# Mutating a helical minibinder against a DUF302 protein

The starting design was a 78-residue helical minibinder, and its target was a DUF302 domain-containing protein from Planotetraspora, possibly just one domain of it. All structures and binding effects described here were computed, and none was measured.

Target sequence: MSDLEKRISAYGHAETVRRLEQEIGSRGATIYGRVDHAANAVSAGMRMPPTVVLIFGNPRGGTLIMQSAPAAAYDLPLRVLVREAGPEVLVEYRRPELLAAAFGLTAEAVAPLHVIDEIVLAATAPPSPEGRD

Starting design: SEAEREAGRQRARELQRQLLERLEELRQEGASREELRFRVDAFKGRIPEIEDPEERRELERLMRANRARIQARIRAAQ

The two are predicted to dock like this:
């Protein structure tokens, strides 16, 4: 079982990032950071496919986890990776169960983090079945 | 320049080749017709985001030229 859950996006890379930001915001979560690895590569005179990490969370749920398991701060807030891989745009993230296992947390304690599943599914969902060839 | 335009066309050819190769891999791994159609539709949705106009135009041409080939691969799926 891989550490990362993976979804194929129905959209291009930039649109996928925009949709993720919209879904995060509509659920009242905060985007704490954005790392644009492809832009960073350009600044070093190098190239790579579009690759963005969004760093986001809800302070209430995160604080409860870190009060219980302070070292979990190393792996919070949540991160979602959006990258081009050949013909595909991939959205990848760590399953909350892995955070629980890593820091001795219960499934109940990490249950609020499963909002990332909903965010990713909504952001990657196809536009319309009638648009198929 | 013409060199830049040709580089764009070459990138489009490579990306189209990667799509066709990926669809065949998925078909051989047992992907459904629905899954293959989703992958093609997602790929098409990416095309407008290609910044280089020559690459974008060439990829559009290639998608039209390969329409029957893509449909045949979808039909061959489970």
């Amino acid at each position: 079982m891989s550490d990362l859950e993976k979804r194929i996006s129905a959209y291009g890379h930039a649109e996928t990032v925009r949709r993720l930001e919209q879904e995060i915001g509509s659920r009242g979560a905060t985007i704490y950071g954005r790392v644009d690895h492809a832009a960073n590569a350009v600044s070093a005179g190098m190239r790579m496919p579009p690759t963005v990490v969004l760093i986001f969370g809800n302070p209430r749920g995160g604080t409860l986890i870190m009060q219980s398991a302070p070292a979990a701060a190393y792996d919070l807030p949540l991160r979602v990776l959006v990258r081009e891989a050949g013909p595909e745009v991939l959205v990848e993230y760590r399953r909350p169960e892995l955070l629980a296992a890593a820091f001795g947390l219960t499934a109940e304690a990490v249950a609020p983090l499963h909002v990332i599943d909903e965010i990713v599914l909504a952001a990657t969902a196809p536009p319309s079945p009638e648009g198929r060839d | 320049s013409e060199a830049e335009r040709e580089a764009g066309r070459q990138r489009a050819r490579e990306l189209q080749r990667q799509l066709l190769e990926r669809l065949e891999e998925l078909r051989q791994e047992g992907a459904s017709r629905e899954e293959l159609r989703f992958r093609v539709d997602a790929f098409k949705g990416r095309i407008p985001e290609i910044e280089d106009p020559e690459e974008r135009r060439e990829l559009e041409r290639l998608m039209r030229a390969n329409r029957a080939r893509i449909q045949a691969r979808i039909r061959a799926a489970q």

The binder sat mainly on its second helix. There, Phe38 and Ala42 lay against the target's Ala10, Arg39 and Arg46 paired with target glutamates, and Glu49 met the start of a target helix. The binder's Phe43 joined Leu19 and Arg22 of its first helix around the target's Pro87. Each mutant was made from the best design so far, called the template.

1. The D41Y mutant's predicted affinity rose above the template's. Asp41, on the binder's second helix, had made no lasting contact, whereas tyrosine lay against the target's Ala10, Pro126, Pro127 and Arg132. Aromatic rings pair well with proline rings, which may explain the gain. This mutant became the template.

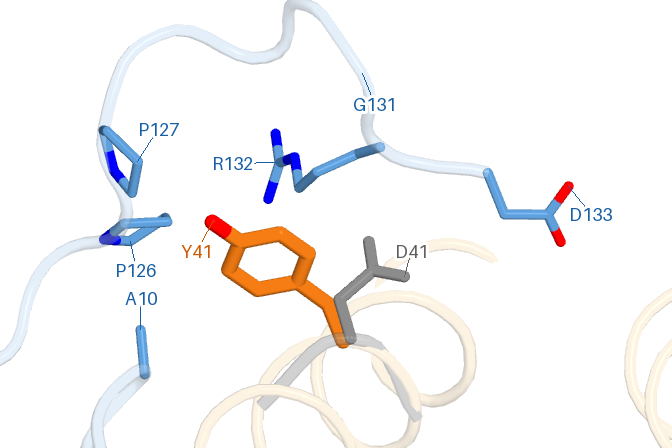
D41Y, with the old side chain gray, the new one orange, and target residues including Ala10, Pro126, Pro127 and Arg132 blue. Throughout, dashed lines are the polar contacts of just the one model drawn; the description keeps to bonds found in a majority of the models.

2. Against the template, R39N likely lost on binding by a wide margin. Arg39, also on the second helix, had rested on the target's Ile8 and formed a salt bridge with its Glu88. The short, neutral asparagine only grazed them, and a new contact between binder Arg22 and target Glu88 apparently could not compensate.

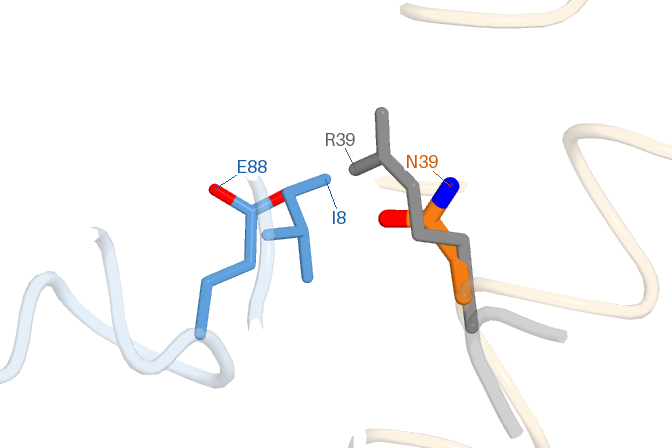
R39N beside the target's Ile8 and Glu88.

3. In terms of binding, R39V presumably made the design inferior to the template. Valine gave up the salt bridge and the contact with target Ile8, and binder Tyr41 slipped off target Ala10. The binder's Arg22 gained packing against target Glu88 and its Arg46 a hydrogen bond to the backbone of target Pro87, seemingly too little in return.

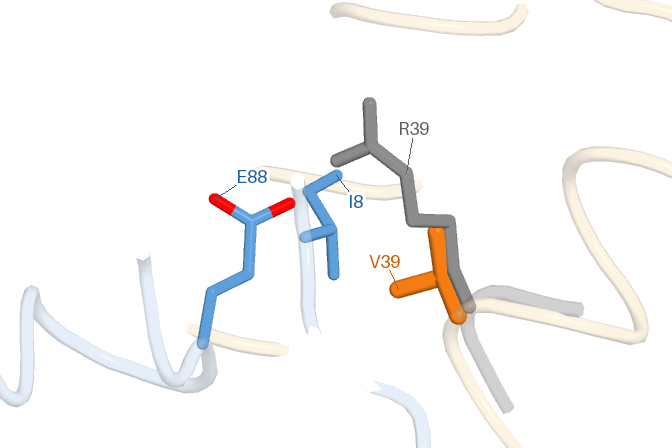
R39V with the target's Ile8 and Glu88.

4. In the presence of Y41G, modelled binding appeared greatly diminished. With no side chain, glycine kept none of the tyrosine's contacts with the target's Ala10, Pro126, Pro127 and Arg132. Its flexibility may also have unsettled the helix.

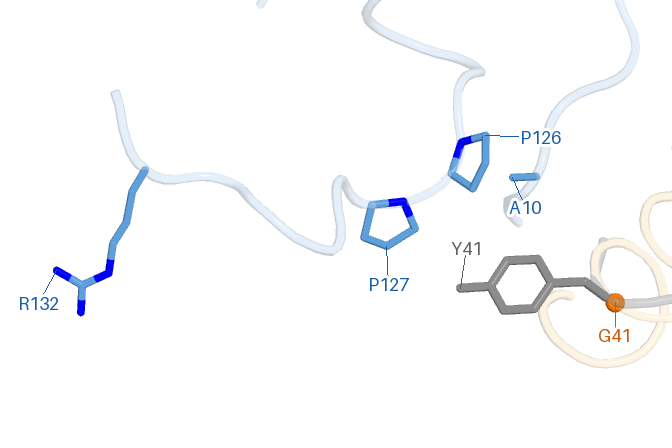
Y41G near the target's Ala10, Pro126, Pro127 and Arg132.

5. Y41E left the design a weaker binder in the prediction. Of the tyrosine's target partners, glutamate reached only Ala10, and faintly. A charged carboxylate was probably a poor substitute for a flat ring on this largely nonpolar patch.

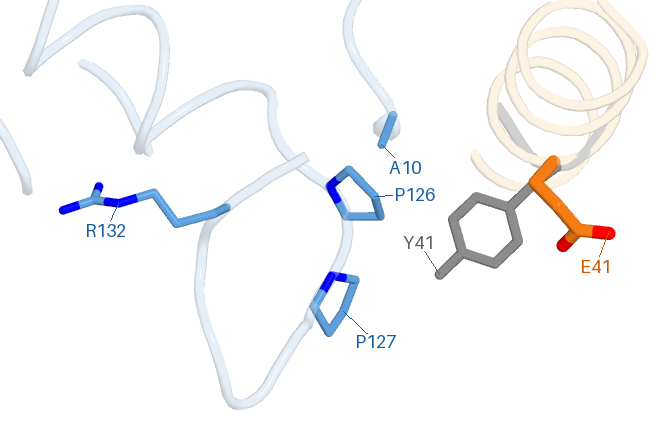
Y41E facing the target's Ala10, Pro126, Pro127 and Arg132.

6. With R39I, the binder's computed hold on the target loosened. Isoleucine preserved the contact with target Ile8 but could form no salt bridge to target Glu88, against which binder Arg22 again settled. Nonpolar contact thus seemed to be only part of what Arg39 supplied.

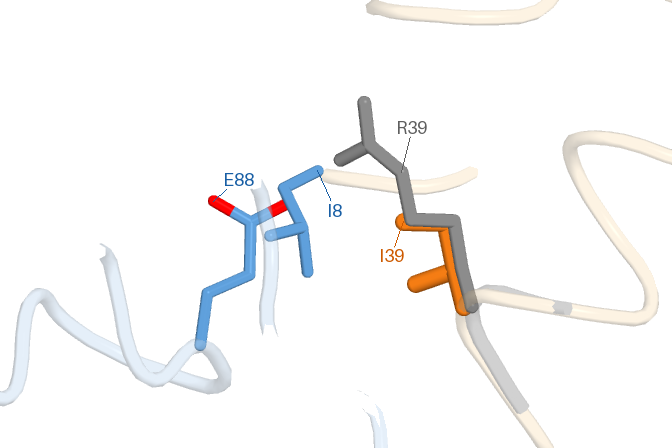
R39I next to the target's Ile8 and Glu88.

7. The A42W mutant's expected affinity sank far below the template's. The binder's Ala42 had fitted against target Ala10, and the mutant could not be placed on the target reliably. Tryptophan was plausibly too large for a spot where the second helix came so close.

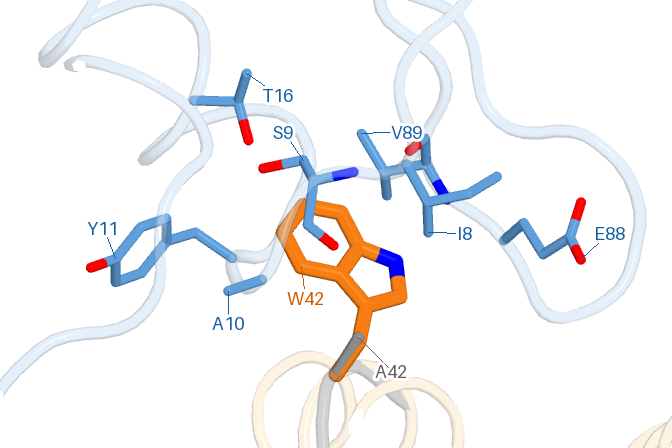
A42W laid onto the template's pose, among target residues including Ile8, Ala10, Tyr11 and Val89.

8. Against the template, R46Y likely lost heavily on binding. Arg46 had touched the target's Glu84 and Val89, forming a salt bridge with the former and a hydrogen bond to the backbone of target Gly86. No dependable pose emerged with tyrosine, perhaps because it lacks both the charge and the flexible reach of arginine.

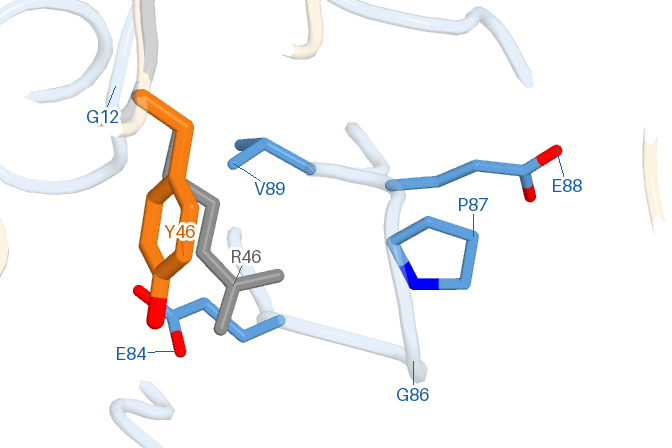
R46Y overlaid on the template's pose, near target residues including Glu84, Gly86 and Val89.

9. As a binder, the Y41I mutant was predicted to be inferior to the template. Isoleucine just brushed the target's Ala10 and missed its Pro126, Pro127 and Arg132. Being hydrophobic was apparently not enough without the ring's length and breadth.

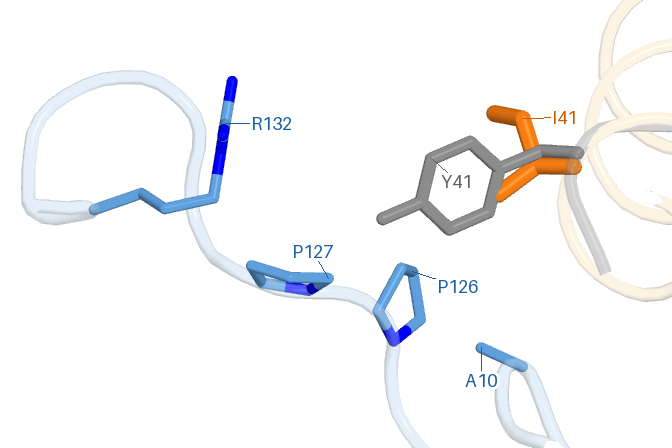
Y41I with the target's Ala10, Pro126, Pro127 and Arg132.

10. With Q18Y present, predicted binding appeared sharply diminished. Gln18, on the binder's first helix, had only skimmed the target's Gly86 and Pro87, yet the mutant had no trustworthy pose. A bulky ring might have crowded that loop, but such faint contacts did not explain so large a drop.

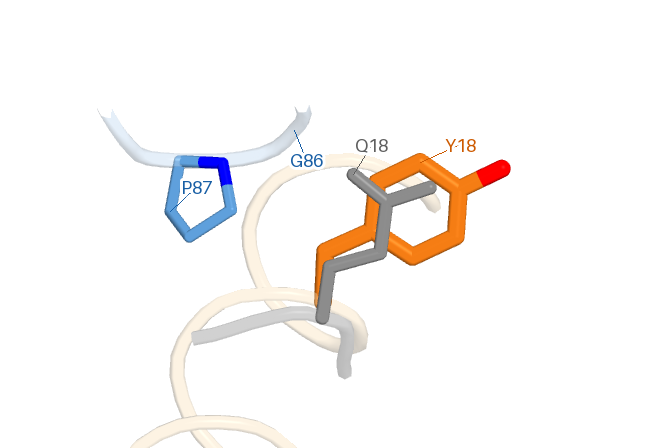
Q18Y beside the target's Gly86 and Pro87.

11. R39Y was predicted to leave the design a much weaker binder. Tyrosine touched the target's Ile8 and Glu88, but a hydrogen bond to Glu88 replaced the salt bridge, and binder Leu19 came away from target Pro87. Like the asparagine, valine and isoleucine mutants, this one lacked the positive charge, which suggested that the charge mattered.

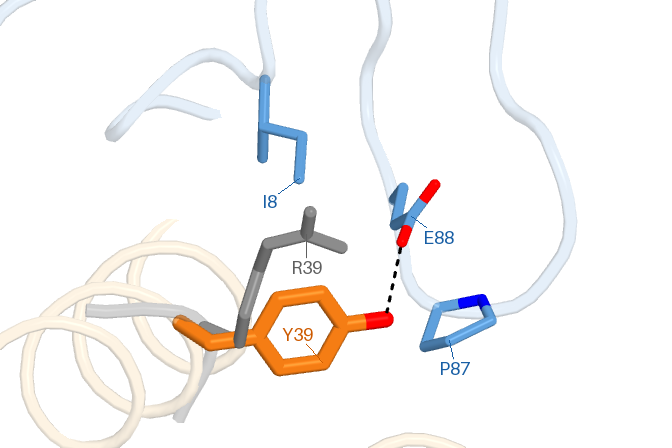
R39Y among the target's Ile8, Pro87 and Glu88.

12. With G45N, the binder's modelled hold on the target tightened. Gly45, on the second helix, had hardly reached the target's Ala10 and Gly12, while asparagine formed a hydrogen bond to the backbone of that alanine. Loops often leave backbone groups exposed, and a short amide seemed well sized to meet one. The new template carried D41Y+G45N.

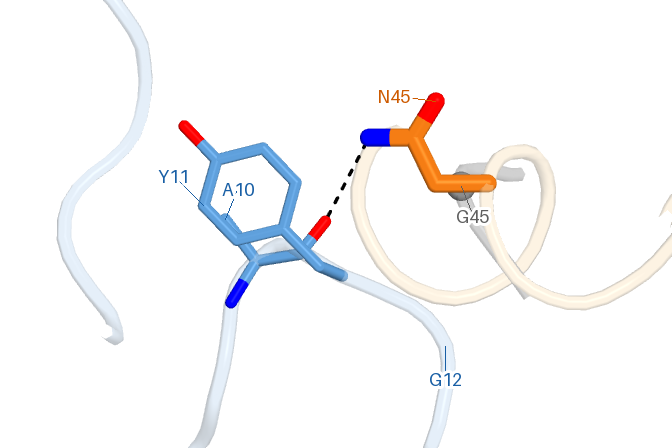
G45N alongside the target's Ala10, Tyr11 and Gly12.

13. The F38Y mutant's computed affinity fell far below the template's. Tyrosine kept the phenylalanine's contacts with the target's Ile8, Ala10 and Pro126, and even added hydrogen bonds to the backbone of Ile8 and Ala10. The contacts therefore did not explain the loss, although burying a hydroxyl can cost more than its hydrogen bonds repay.

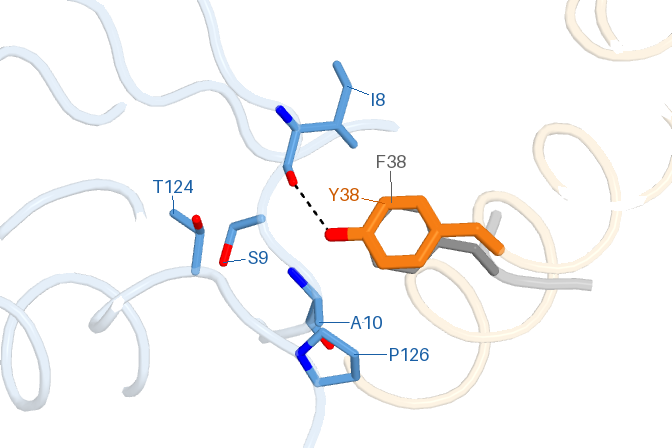
F38Y amid target residues including Ile8, Ala10 and Pro126.

14. Against the template, Q16M likely tied on binding. Neither glutamine nor methionine at this first-helix position engaged the target steadily, so there was probably little to gain or lose. The mutation was not kept.

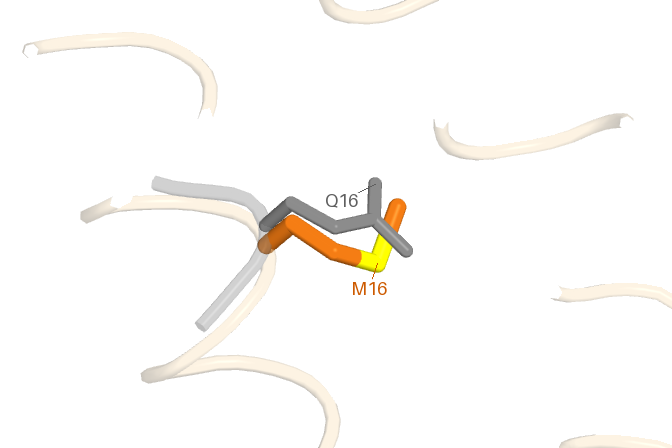
Q16M, with no target residue near enough to draw.

15. In terms of predicted binding, A68P put the design on par with the template. Position 68, on the binder's third helix, had no stable target contact before or after. Proline often disrupts helices, but any such effect did not show in the outcome. The template retained alanine.

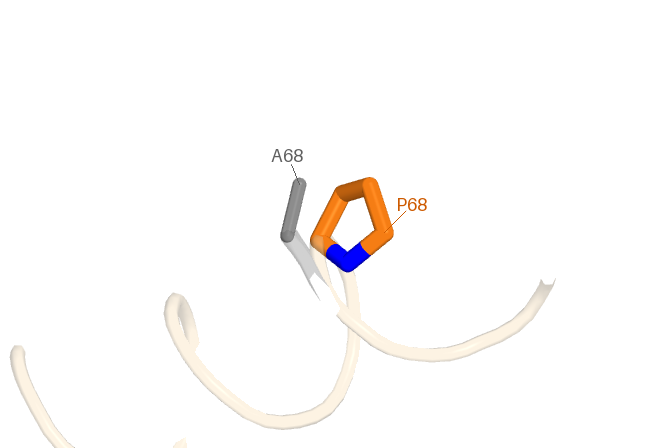
A68P, with the target too distant to be shown.

16. In the presence of E49L, computed binding appeared severely reduced. The binder's Glu49 had lain against the target's Gly12 and Ala14 and hydrogen-bonded to its backbone at His13, Ala14 and Glu15. The first turn of a helix exposes amide NH groups that suit a carboxylate. Leucine cannot accept those bonds, which may be why the mutant's placement was uncertain.

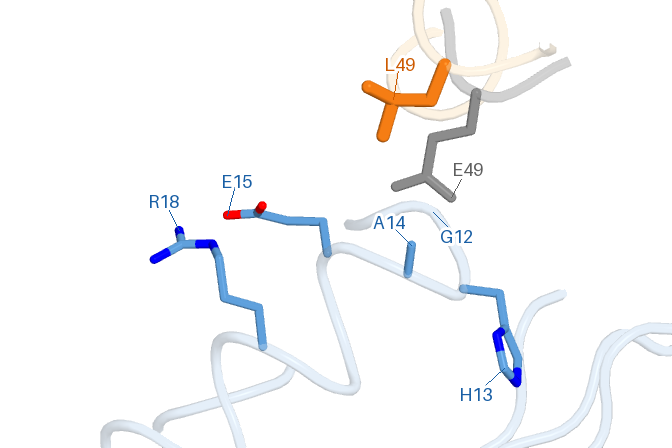
E49L by target residues including Gly12, His13, Ala14 and Glu15.

17. R22M left the design about as good a binder in the prediction. Arg22, on the first helix, had touched target Pro87 and formed a salt bridge with target Glu88, and methionine lay against both. This salt bridge seemed replaceable by packing, perhaps because binder Arg39 was still there to pair with the glutamate. The template stayed the same.

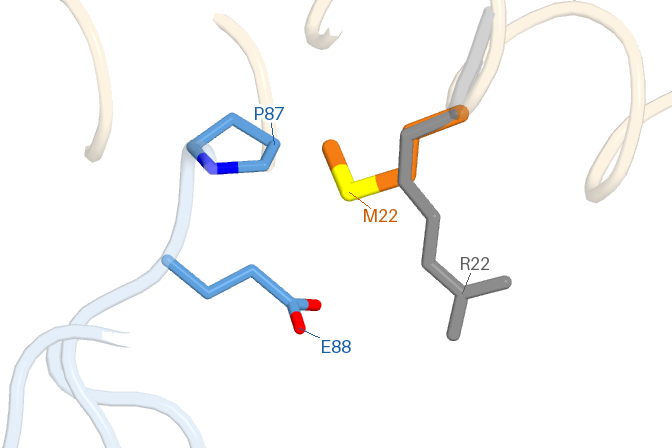
R22M near the target's Pro87 and Glu88.

18. With R46Y, now made in the template carrying Asn45, the binder's predicted hold loosened drastically. Here Arg46 had touched the target's Gly12, bridged to its Glu84 and hydrogen-bonded to its Gly86 backbone. The mutant again had no reliable pose, so Asn45 apparently did not make the arginine dispensable.

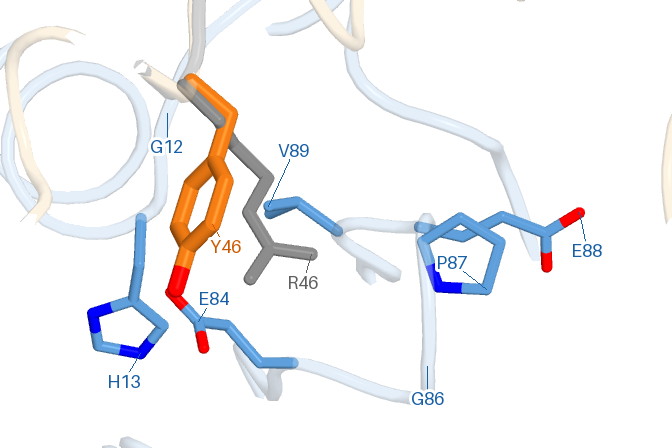
R46Y superimposed on the template's pose, with target residues including Gly12, Glu84 and Gly86.

19. The F38P mutant's modelled affinity sank far below the template's. Proline lost the ring's contacts with the target's Ile8, Ala10 and Pro126, and may also have distorted the second helix. New contacts from binder Arg22 to target Glu88 and from binder Asn45 to target Tyr11 did not appear to offset this.

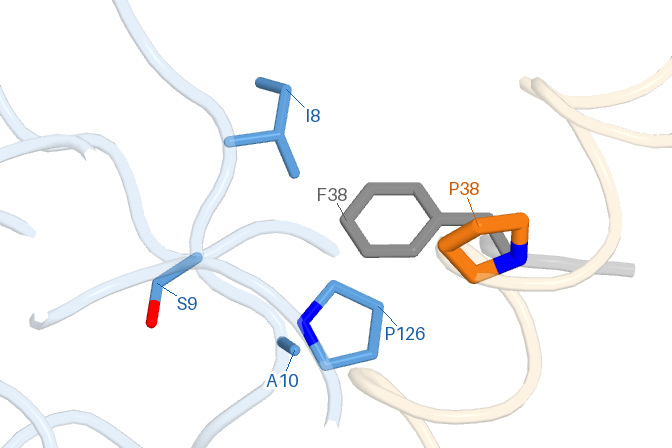
F38P opposite the target's Ile8, Ser9, Ala10 and Pro126.

The best design overall was D41Y+G45N. It was predicted to bind far better than the starting design, and its interface was modelled with confidence.

Final design: SEAEREAGRQRARELQRQLLERLEELRQEGASREELRFRVYAFKNRIPEIEDPEERRELERLMRANRARIQARIRAAQ

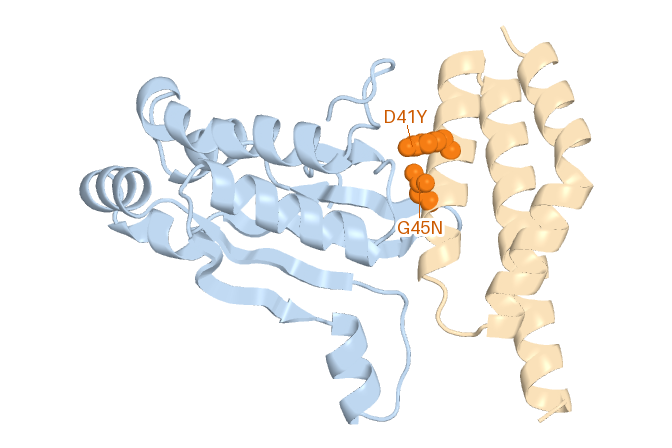
The whole final complex, with the target pale blue, the binder pale orange and the side chains from D41Y+G45N as orange spheres.

The predictions favored a binder whose second helix combined nonpolar packing with well-placed polar groups. For packing, they preferred phenylalanine at 38 against the target's Ile8, Ala10 and Pro126, tyrosine at 41 against its Pro126 and Pro127, and a small residue such as alanine at 42. They favored arginines at 39 and 46 for the target's Glu88 and Glu84, respectively. For the target's exposed backbone, they preferred asparagine at 45 beside Ala10 and glutamate at 49 capping the helix at His13. The binder's Leu19 and Phe43 covered target Pro87 but were never varied, while position 22 accepted arginine or methionine.

The changes to avoid, by these predictions, were removing the charge at binder positions 39, 46 or 49, losing the ring at 38 or 41, adding a hydroxyl to the ring at 38, and placing a bulky aromatic at 18 or 42.